# Side-chain replacements in an antibody Fv against Q9VR94

The target is the protein with UniProt accession Q9VR94.

Target sequence: GVTEEQMWSAGKLMRDVCLPKYPKVSVEVADNIRNGDIPNSKDTNCYINCILEMMQAIKKGKFQLESTLKQMDIMLPDSYKDEYRKGINLCKDSTVGLKNAPNCDPAHALLSCLKNNIKVFVFP

Starting Fv, numbered sequentially along each chain: VH: QVQLQESGPGLVKPSETLSLTCTVSGFSISSWMVHWVRQAPGKGLEWLGVIYWAGLTRYNTPFTSRLTISVDTSKNQFSLKLSSVTAADTAVYYCAREMWYSFDHWGQGTLVTVSS VL: EIVLTQSPDFQSVTPKEKVTITCRASQSIGWFIHWYQQKPDQSPKLLIKHASKSFSGIPSRFSGSGSGTDFTLTINSLEAEDAATYYCQQSSSKPYTFGQGTKLEIK

A model of the two together, with the target as the first chain:
């Protein structure tokens, strides 16, 4: 199965793709988001959206439940899977009714929900 | 296999600069975060700071004016410099790699004694 | 800055006994707590991460529990080799901080 080092490397790739697209999001702010301090601003929300799109978790502001479950089964070590599966299902409606443009509000809502419903929730 | 190893002089005079090197192998230093932690003899662990793979640093508050952490990718090395040392800076100094929020690998530590 | 307070500071214990070490955080840190073992003249060794997840290669007698502010490291059947100092450490916010340590001696 996937190791935590492989998961880390995949996460770093996502950050390396997404962070340069949002120059107002500093490395320190991105690190704070990784540690669970999730601000609510256009730049940070759209940075988060970029990451979540790379995970195939969000598309055009809509949570992709089936794709997310499939990606987590493939990309996580086995010890993470049960907790993630439960939390992902609890968040299935987290983006309903939210407009994506211009502030990427669904990404903020999805990440906040996942953080609150997955006990050990890792983020790149 | 992931390894970290600290090196540097074991004795530093008061008011001088303590300078240490952490040599790493088994992982890319451009892709991981390395922390420095110290331990005064008979005392607990004290976090000093971190360097991110992009070169950004964060230091524990008491050290912000005296501490510099840096990386040399060509040598697979991280460095620590602590200026204006006193006897209170006598400690074993460790470098440690962060993997998903915890320190999964530590160097063996190096004792630095600050003495006249 | 988040202060971690461990209890007890010191405990002398008999092999095969169950040992419980607690760590209390000055504010909620969720699951961002980790436990290290440090034997004399050695570097710290990660035991338990993310409050309750055993690190690779750690004997099953070590377990962790808790969330929020109150955390526990348990050694179910103490072995002589477990004589060491144990530290909790938080990574919820910088500066990262450690508890003051709990020293276990084996009788």
């Amino acid at each position: 199965g996937v190791t935590e080092e492989q998961m880390w490397s995949a996460g770093k790739l996502m950050r390396d793709v997404c962070l340069p697209k949002y120059p107002k999001v500093s490395v320190e702010v991105a690190d704070n988001i990784r540690n669970g301090d999730i601000p609510n601003s256009k730049d940070t929300n759209c940075y988060i959206n970029c990451i979540l799109e790379m995970m195939q978790a969000i598309k055009k502001g809509k949570f992709q439940l089936e794709s997310t479950l499939k990606q987590m089964d493939i990309m996580l070590p086995d010890s993470y899977k049960d907790e993630y599966r439960k939390g992902i299902n609890l968040c299935k409606d987290s983006t309903v009714g939210l407009k994506n443009a211009p502030n990427c509000d669904p990404a903020h809502a999805l990440l906040s929900c996942l953080k609150n419903n997955i006990k050990v929730f890792v983020f790149p | 296999q992931v390894q970290l190893q600290e090196s540097g002089p074991g004795l530093v005079k008061p008011s001088e600069t303590l300078s240490l090197t952490c040599t790493v192998s088994g992982f890319s230093i451009s892709s991981w975060m390395v922390h420095w932690v110290r331990q005064a003899p008979g005392k607990g662990l004290e976090w000093l700071g971190v360097i991110y793979w992009a070169g950004l640093t964060r230091y524990n508050t008491p050290f912000t004016s005296r501490l510099t952490i840096s990386v040399d990718t060509s040598k697979n090395q991280f460095s620590l410099k602590l200026s204006s040392v006193t006897a209170a800076d006598t400690a074993v100094y460790y470098c440690a790699r962060e993997m998903w929020y915890s320190f999964d690998h530590w160097g063996q530590g190096t004792l630095v004694t600050v003495s006249s | 800055e988040i202060v971690l307070t461990q209890s007890p500071d010191f405990q002398s214990v008999t092999p095969k006994e169950k040992v419980t070490i607690t760590c209390r955080a000055s504010q909620s840190i969720g699951w961002f707590i980790h436990w290290y073992q440090q034997k004399p003249d050695q570097s710290p060794k990660l035991l338990i991460k993310h409050a309750s997840k055993s690190f690779s290669g750690i004997p099953s007698r070590f377990s962790g529990s808790g969330s929020g502010t109150d955390f526990t490291l348990t050694i179910n059947s103490l072995e002589a080799e477990d004589a060491a100092t144990y530290y909790c450490q938080q990574s919820s916010s910088k500066p990262y901080t450690f508890g003051q340590g709990t020293k276990l001696e084996i009788k």

All structures and rankings here are computed predictions, with no affinity measurements behind them.

## Heavy-chain W53→E

Heavy-chain W53, in CDR-H2, lies against target W8, K12 and R15. With glutamate in its place, the mutant ranks far worse than the starting Fv, which remains the working design.

No reliable binding pose emerges. Although an acid might seem suited to lysine and arginine, their long side chains also offer nonpolar surface, which the broad indole ring probably covers much better.

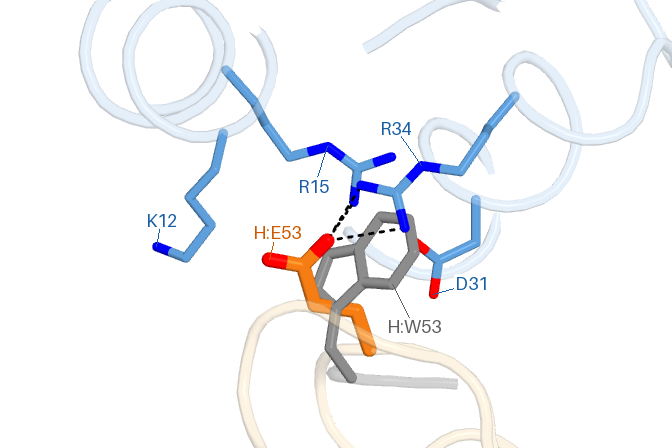
Heavy-chain W53→E near target K12, R15, D31 and R34, with the old binder superposed on the new pose (old side chain gray, new one orange, target residues blue). The close-ups each come from a single predicted structure, whose polar contacts are dashed; a bond that most other predictions lack is treated as absent in the text.

## Heavy-chain W100→Y

In CDR-H3, heavy-chain W100 contacts target E4, M7, W8, V122 and F123 and hydrogen-bonds to the E4 backbone. Tyrosine here ranks far worse, so tryptophan stays.

The mutant cannot be placed on the target with confidence. A smaller ring with a differently positioned donor may be unable to fill this largely hydrophobic site while keeping the hydrogen bond.

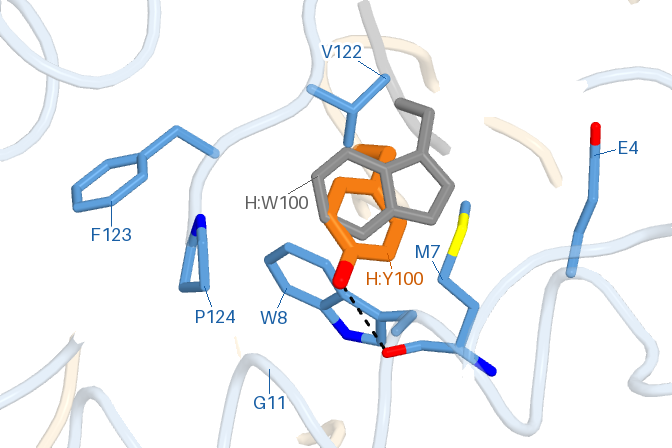
Heavy-chain W100→Y among target E4, M7, W8, V122, F123 and P124.

## Heavy-chain W53→Y

This replacement puts tyrosine where heavy-chain W53 meets target W8, K12 and R15. It ranks far worse than the working design and is dropped.

Again there is no trustworthy pose. Since neither an acid nor a smaller aromatic serves here, the position seems to depend on tryptophan's particular size and shape.

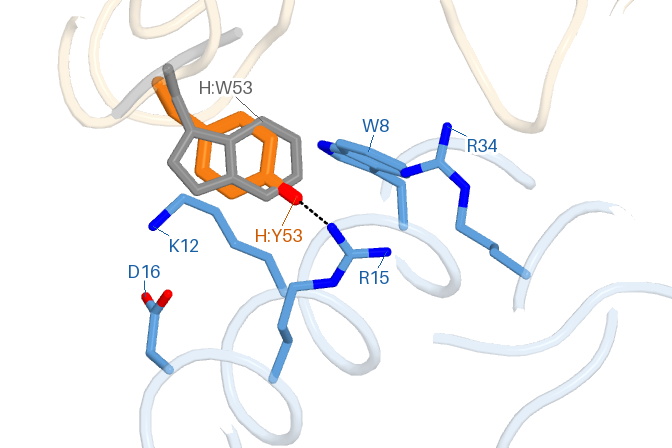
Heavy-chain W53→Y beside target W8, K12, R15, D16 and R34.

## Heavy-chain M99→L

Leucine replaces heavy-chain M99, a CDR-H3 residue resting on target E5 and W8. The mutant ranks far better and becomes the working design.

L99 keeps both contacts and adds target E4. Elsewhere, heavy-chain W53 gains a hydrogen bond to target D16, heavy-chain W100 reaches target P124, and the light-chain S92 backbone bonds to target N35, while heavy-chain Y101 loses its contact with N35. Branched and less flexible than methionine, leucine may seat the loop in a way that benefits the wider interface.

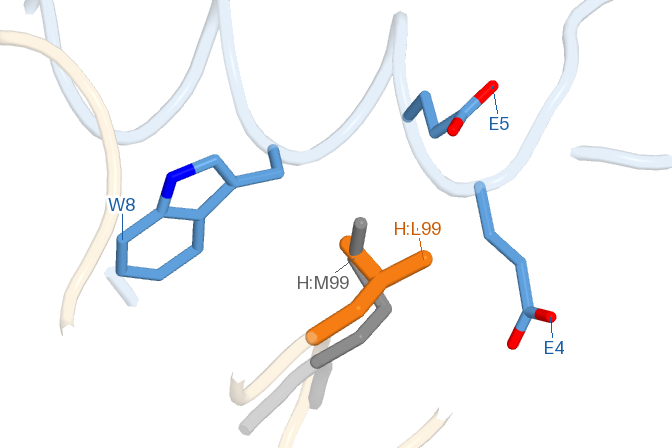
Heavy-chain M99→L with target E4, E5 and W8.

## Heavy-chain S31→Q

Heavy-chain S31, in CDR-H1, touches target K12 and hydrogen-bonds through its backbone to target W8. Changing it to glutamine leaves the ranking about the same, and the working design keeps serine.

The bond to W8 survives, as is reasonable for one made by the main chain. The K12 contact disappears, along with a salt bridge from heavy-chain R58 to target E28. The contacts do not explain why these losses cost so little.

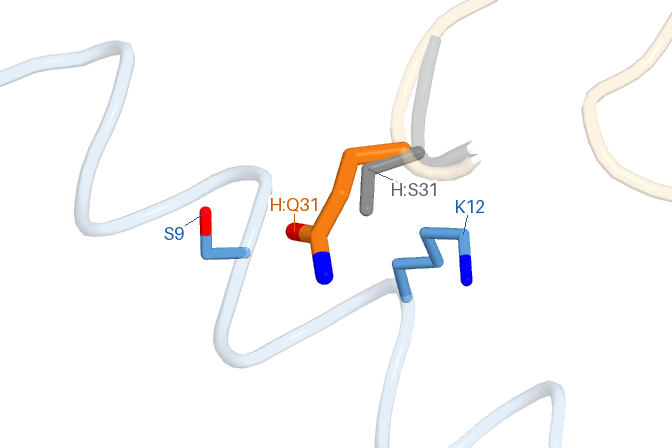
Heavy-chain S31→Q next to target S9 and K12.

## Heavy-chain S31→W/M33→Y

Two CDR-H1 residues become aromatic together: heavy-chain S31, which meets target W8 and K12, and heavy-chain M33, which leans on target W8. The pair ranks far worse, and neither replacement is kept.

The prediction yields no dependable complex. Added bulk may crowd the surface around target W8, but the effect cannot be assigned to either replacement alone.

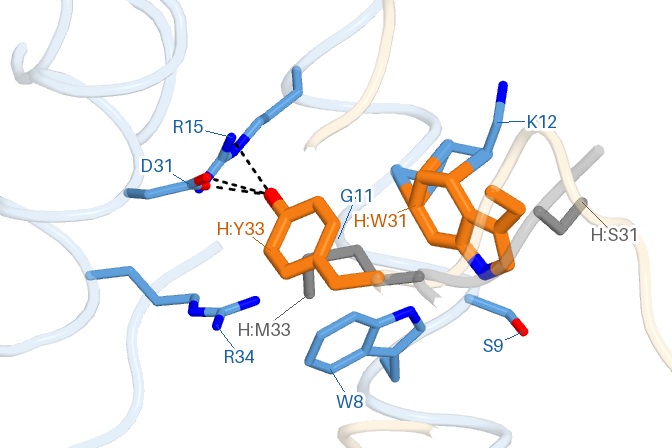
Heavy-chain S31→W/M33→Y with target W8, S9, K12, R15, D31 and R34.

## Heavy-chain S31→N/W32→Y

Here heavy-chain S31, beside target W8 and K12, becomes asparagine, while heavy-chain W32, touching target E5 and W8 in the working design, becomes tyrosine. This mutant ranks better, and both replacements are carried forward with L99.

N31 preserves serine's contacts, Y32 keeps W8 but gives up E5, and the heavy-chain S30 backbone gains a hydrogen bond to target K12. The loop may sit more comfortably against this target helix, though the contributions of the two replacements cannot be separated.

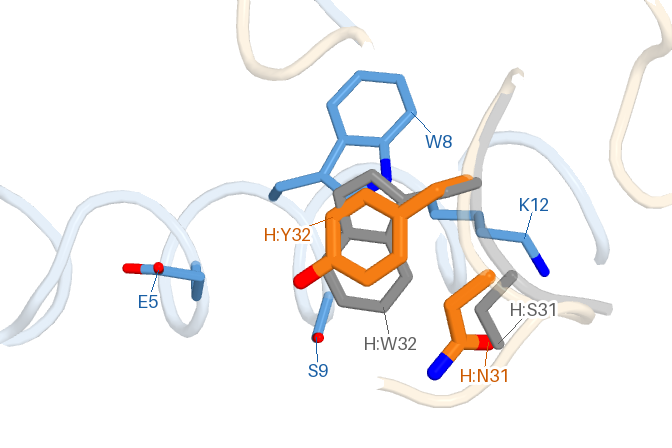
Heavy-chain S31→N/W32→Y alongside target E5, W8, S9 and K12.

## Heavy-chain Y52→D

Heavy-chain Y52, in CDR-H2, covers target V27 and D31 and hydrogen-bonds to the latter. An aspartate at this position ranks slightly worse and is not adopted.

The short side chain only grazes V27, and the bond between heavy-chain S30 and target K12 is lost. Reduced packing and hydrogen bonding probably account for the decline, whose small size suggests that Y52 plays a supporting role.

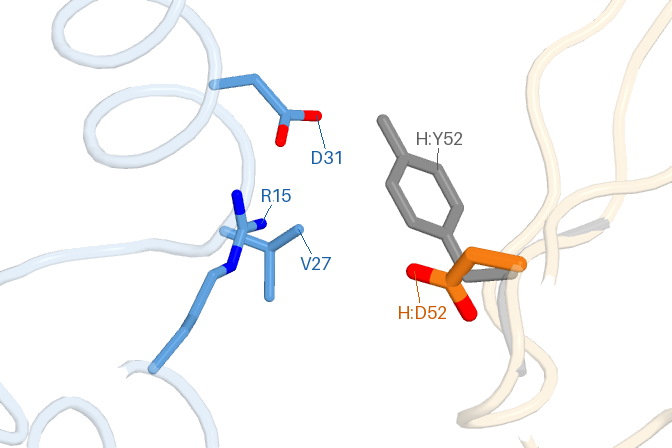
Heavy-chain Y52→D near target R15, V27 and D31.

## Heavy-chain E98→I

Isoleucine takes the place of heavy-chain E98, the CDR-H3 residue that forms a salt bridge with target R34. The result ranks far worse, so glutamate is retained.

The modelled pose is too uncertain to interpret. A likely reason is that isoleucine leaves the target arginine at the interface without its countercharge.

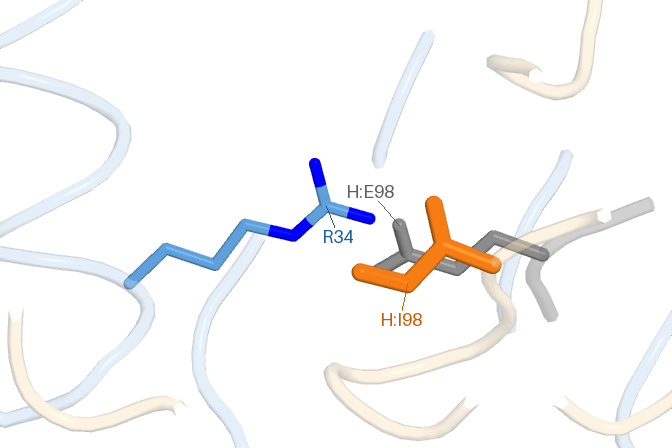
Heavy-chain E98→I and target R34.

## Light-chain K49→M

Light-chain K49 belongs to the framework, yet it forms a salt bridge with target E4. Exchanging it for methionine gives a mutant that ranks far worse, and the working design is unchanged.

No convincing bound arrangement is predicted. Methionine is similarly long and flexible but neutral, which points to lysine's positive charge as the feature that matters.

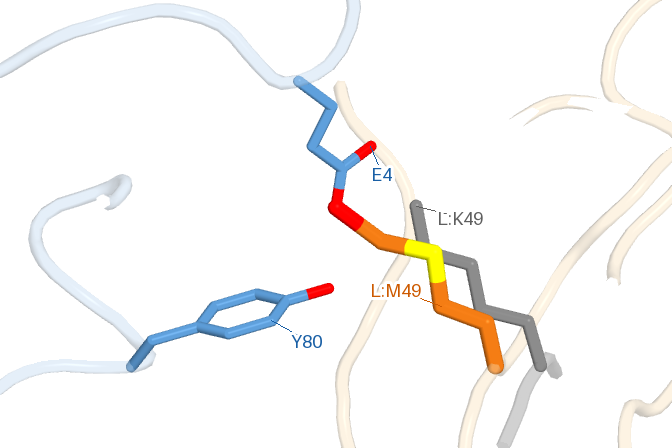
Light-chain K49→M beside target E4 and Y80.

## Heavy-chain Y101→L

In CDR-H3, heavy-chain Y101 rests against target R34 and V122 and hydrogen-bonds to the backbones of target R34 and F123. The leucine mutant ranks about level with the working design, which keeps tyrosine.

L101 touches target R34 and N35 and makes neither hydrogen bond. Heavy-chain M33 now reaches target R34, and heavy-chain W53 trades target W8 for L19 and V27. The bonds from heavy-chain S30 to target K12 and from heavy-chain Y52 to target D31 also disappear. New packing may roughly offset these losses.

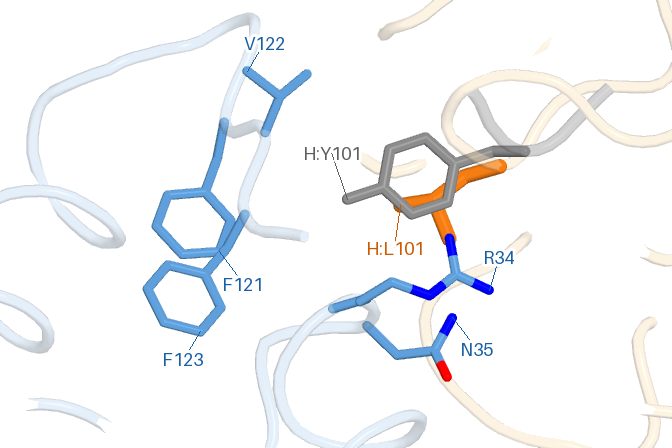
Heavy-chain Y101→L among target R34, N35, F121, V122 and F123.

## Heavy-chain L56→W

Heavy-chain L56, in CDR-H2, touches only target V27. With tryptophan there, the mutant ranks better and takes over as the working design.

W56 keeps V27 and extends to target E28, with no contact changes elsewhere. The larger ring probably covers more of this helix, including the nonpolar stem of the glutamate.

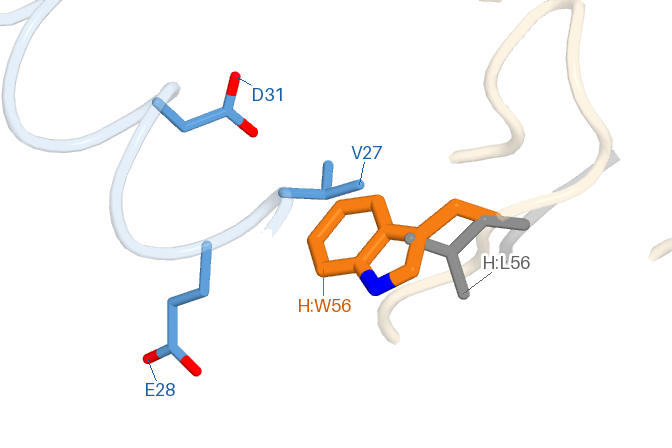
Heavy-chain L56→W with target V27, E28 and D31.

## Heavy-chain N31→Y

Tyrosine replaces heavy-chain N31, which contacts target K12 and bonds through its backbone to target W8. The ranking is essentially unchanged, so asparagine stays.

Y31 holds both interactions and adds target S9, to no evident benefit. The position appears tolerant, perhaps because its hydrogen bond needs no particular side chain. That casts some suspicion on M33→Y in the earlier heavy-chain S31→W/M33→Y mutant, although tryptophan is bulkier than tyrosine and neither of those replacements is tested alone.

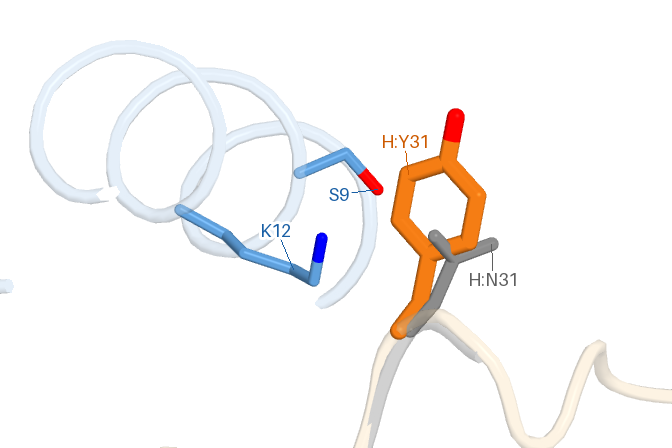
Heavy-chain N31→Y next to target S9 and K12.

## Heavy-chain Y101→E

Heavy-chain Y101, with its contacts to target R34, V122 and F123, now becomes glutamate. This mutant ranks far worse and is set aside.

Its position on the target is not reliably predicted. Given that leucine is tolerated, losing tyrosine's hydrogen bonds is unlikely to be the whole cause. More plausibly, the site favors nonpolar bulk and penalizes burying a charge, even close to an arginine.

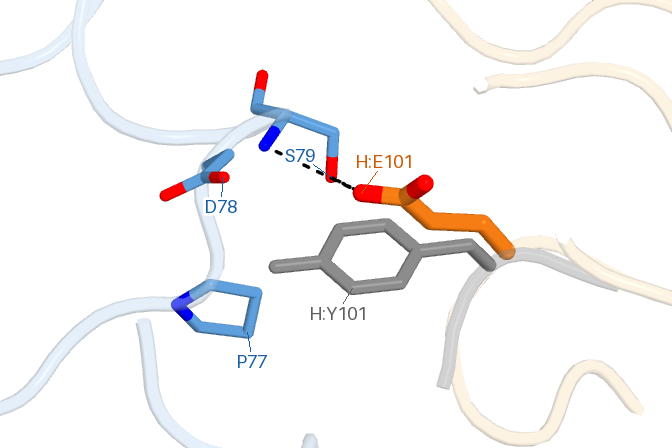
Heavy-chain Y101→E with target P77, D78 and S79, the old binder superposed on the new pose.

## Heavy-chain S31→N/W32→Y/L56→W/M99→L

The best design overall combines these four replacements. It ranks far better than the starting Fv, and its interface is predicted with confidence.

Final sequences: VH: QVQLQESGPGLVKPSETLSLTCTVSGFSISNYMVHWVRQAPGKGLEWLGVIYWAGWTRYNTPFTSRLTISVDTSKNQFSLKLSSVTAADTAVYYCARELWYSFDHWGQGTLVTVSS VL: EIVLTQSPDFQSVTPKEKVTITCRASQSIGWFIHWYQQKPDQSPKLLIKHASKSFSGIPSRFSGSGSGTDFTLTINSLEAEDAATYYCQQSSSKPYTFGQGTKLEIK

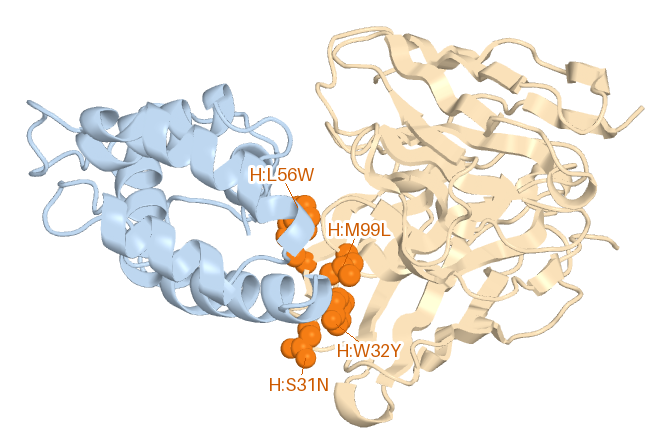
The whole final complex, with the target pale blue, the binder pale orange and the side chains that differ from the start as orange spheres.

## What this target wants from a binder

The predictions favor close nonpolar packing around target W8 and the nearby V122 to P124 segment. Heavy-chain W53 and W100 appear to carry this core, and tyrosine substitutes for neither. Leucine is strongly preferred to methionine at heavy-chain 99, while heavy-chain 101 accepts tyrosine or leucine.

Charge pairing also appears to matter, with an acid at heavy-chain 98 facing target R34 and a base at light-chain 49 facing target E4. Further gains in predicted binding come from tryptophan at heavy-chain 56, over target V27 and E28, and from heavy-chain N31 and Y32 as a pair. Heavy-chain 31 tolerates several side chains, and heavy-chain 52 mildly prefers tyrosine to aspartate.

The predictions argue against shrinking the core tryptophans, removing the charge at heavy-chain 98 or light-chain 49, placing glutamate at heavy-chain 53 or 101, and putting large aromatics at heavy-chain 31 and 33 together.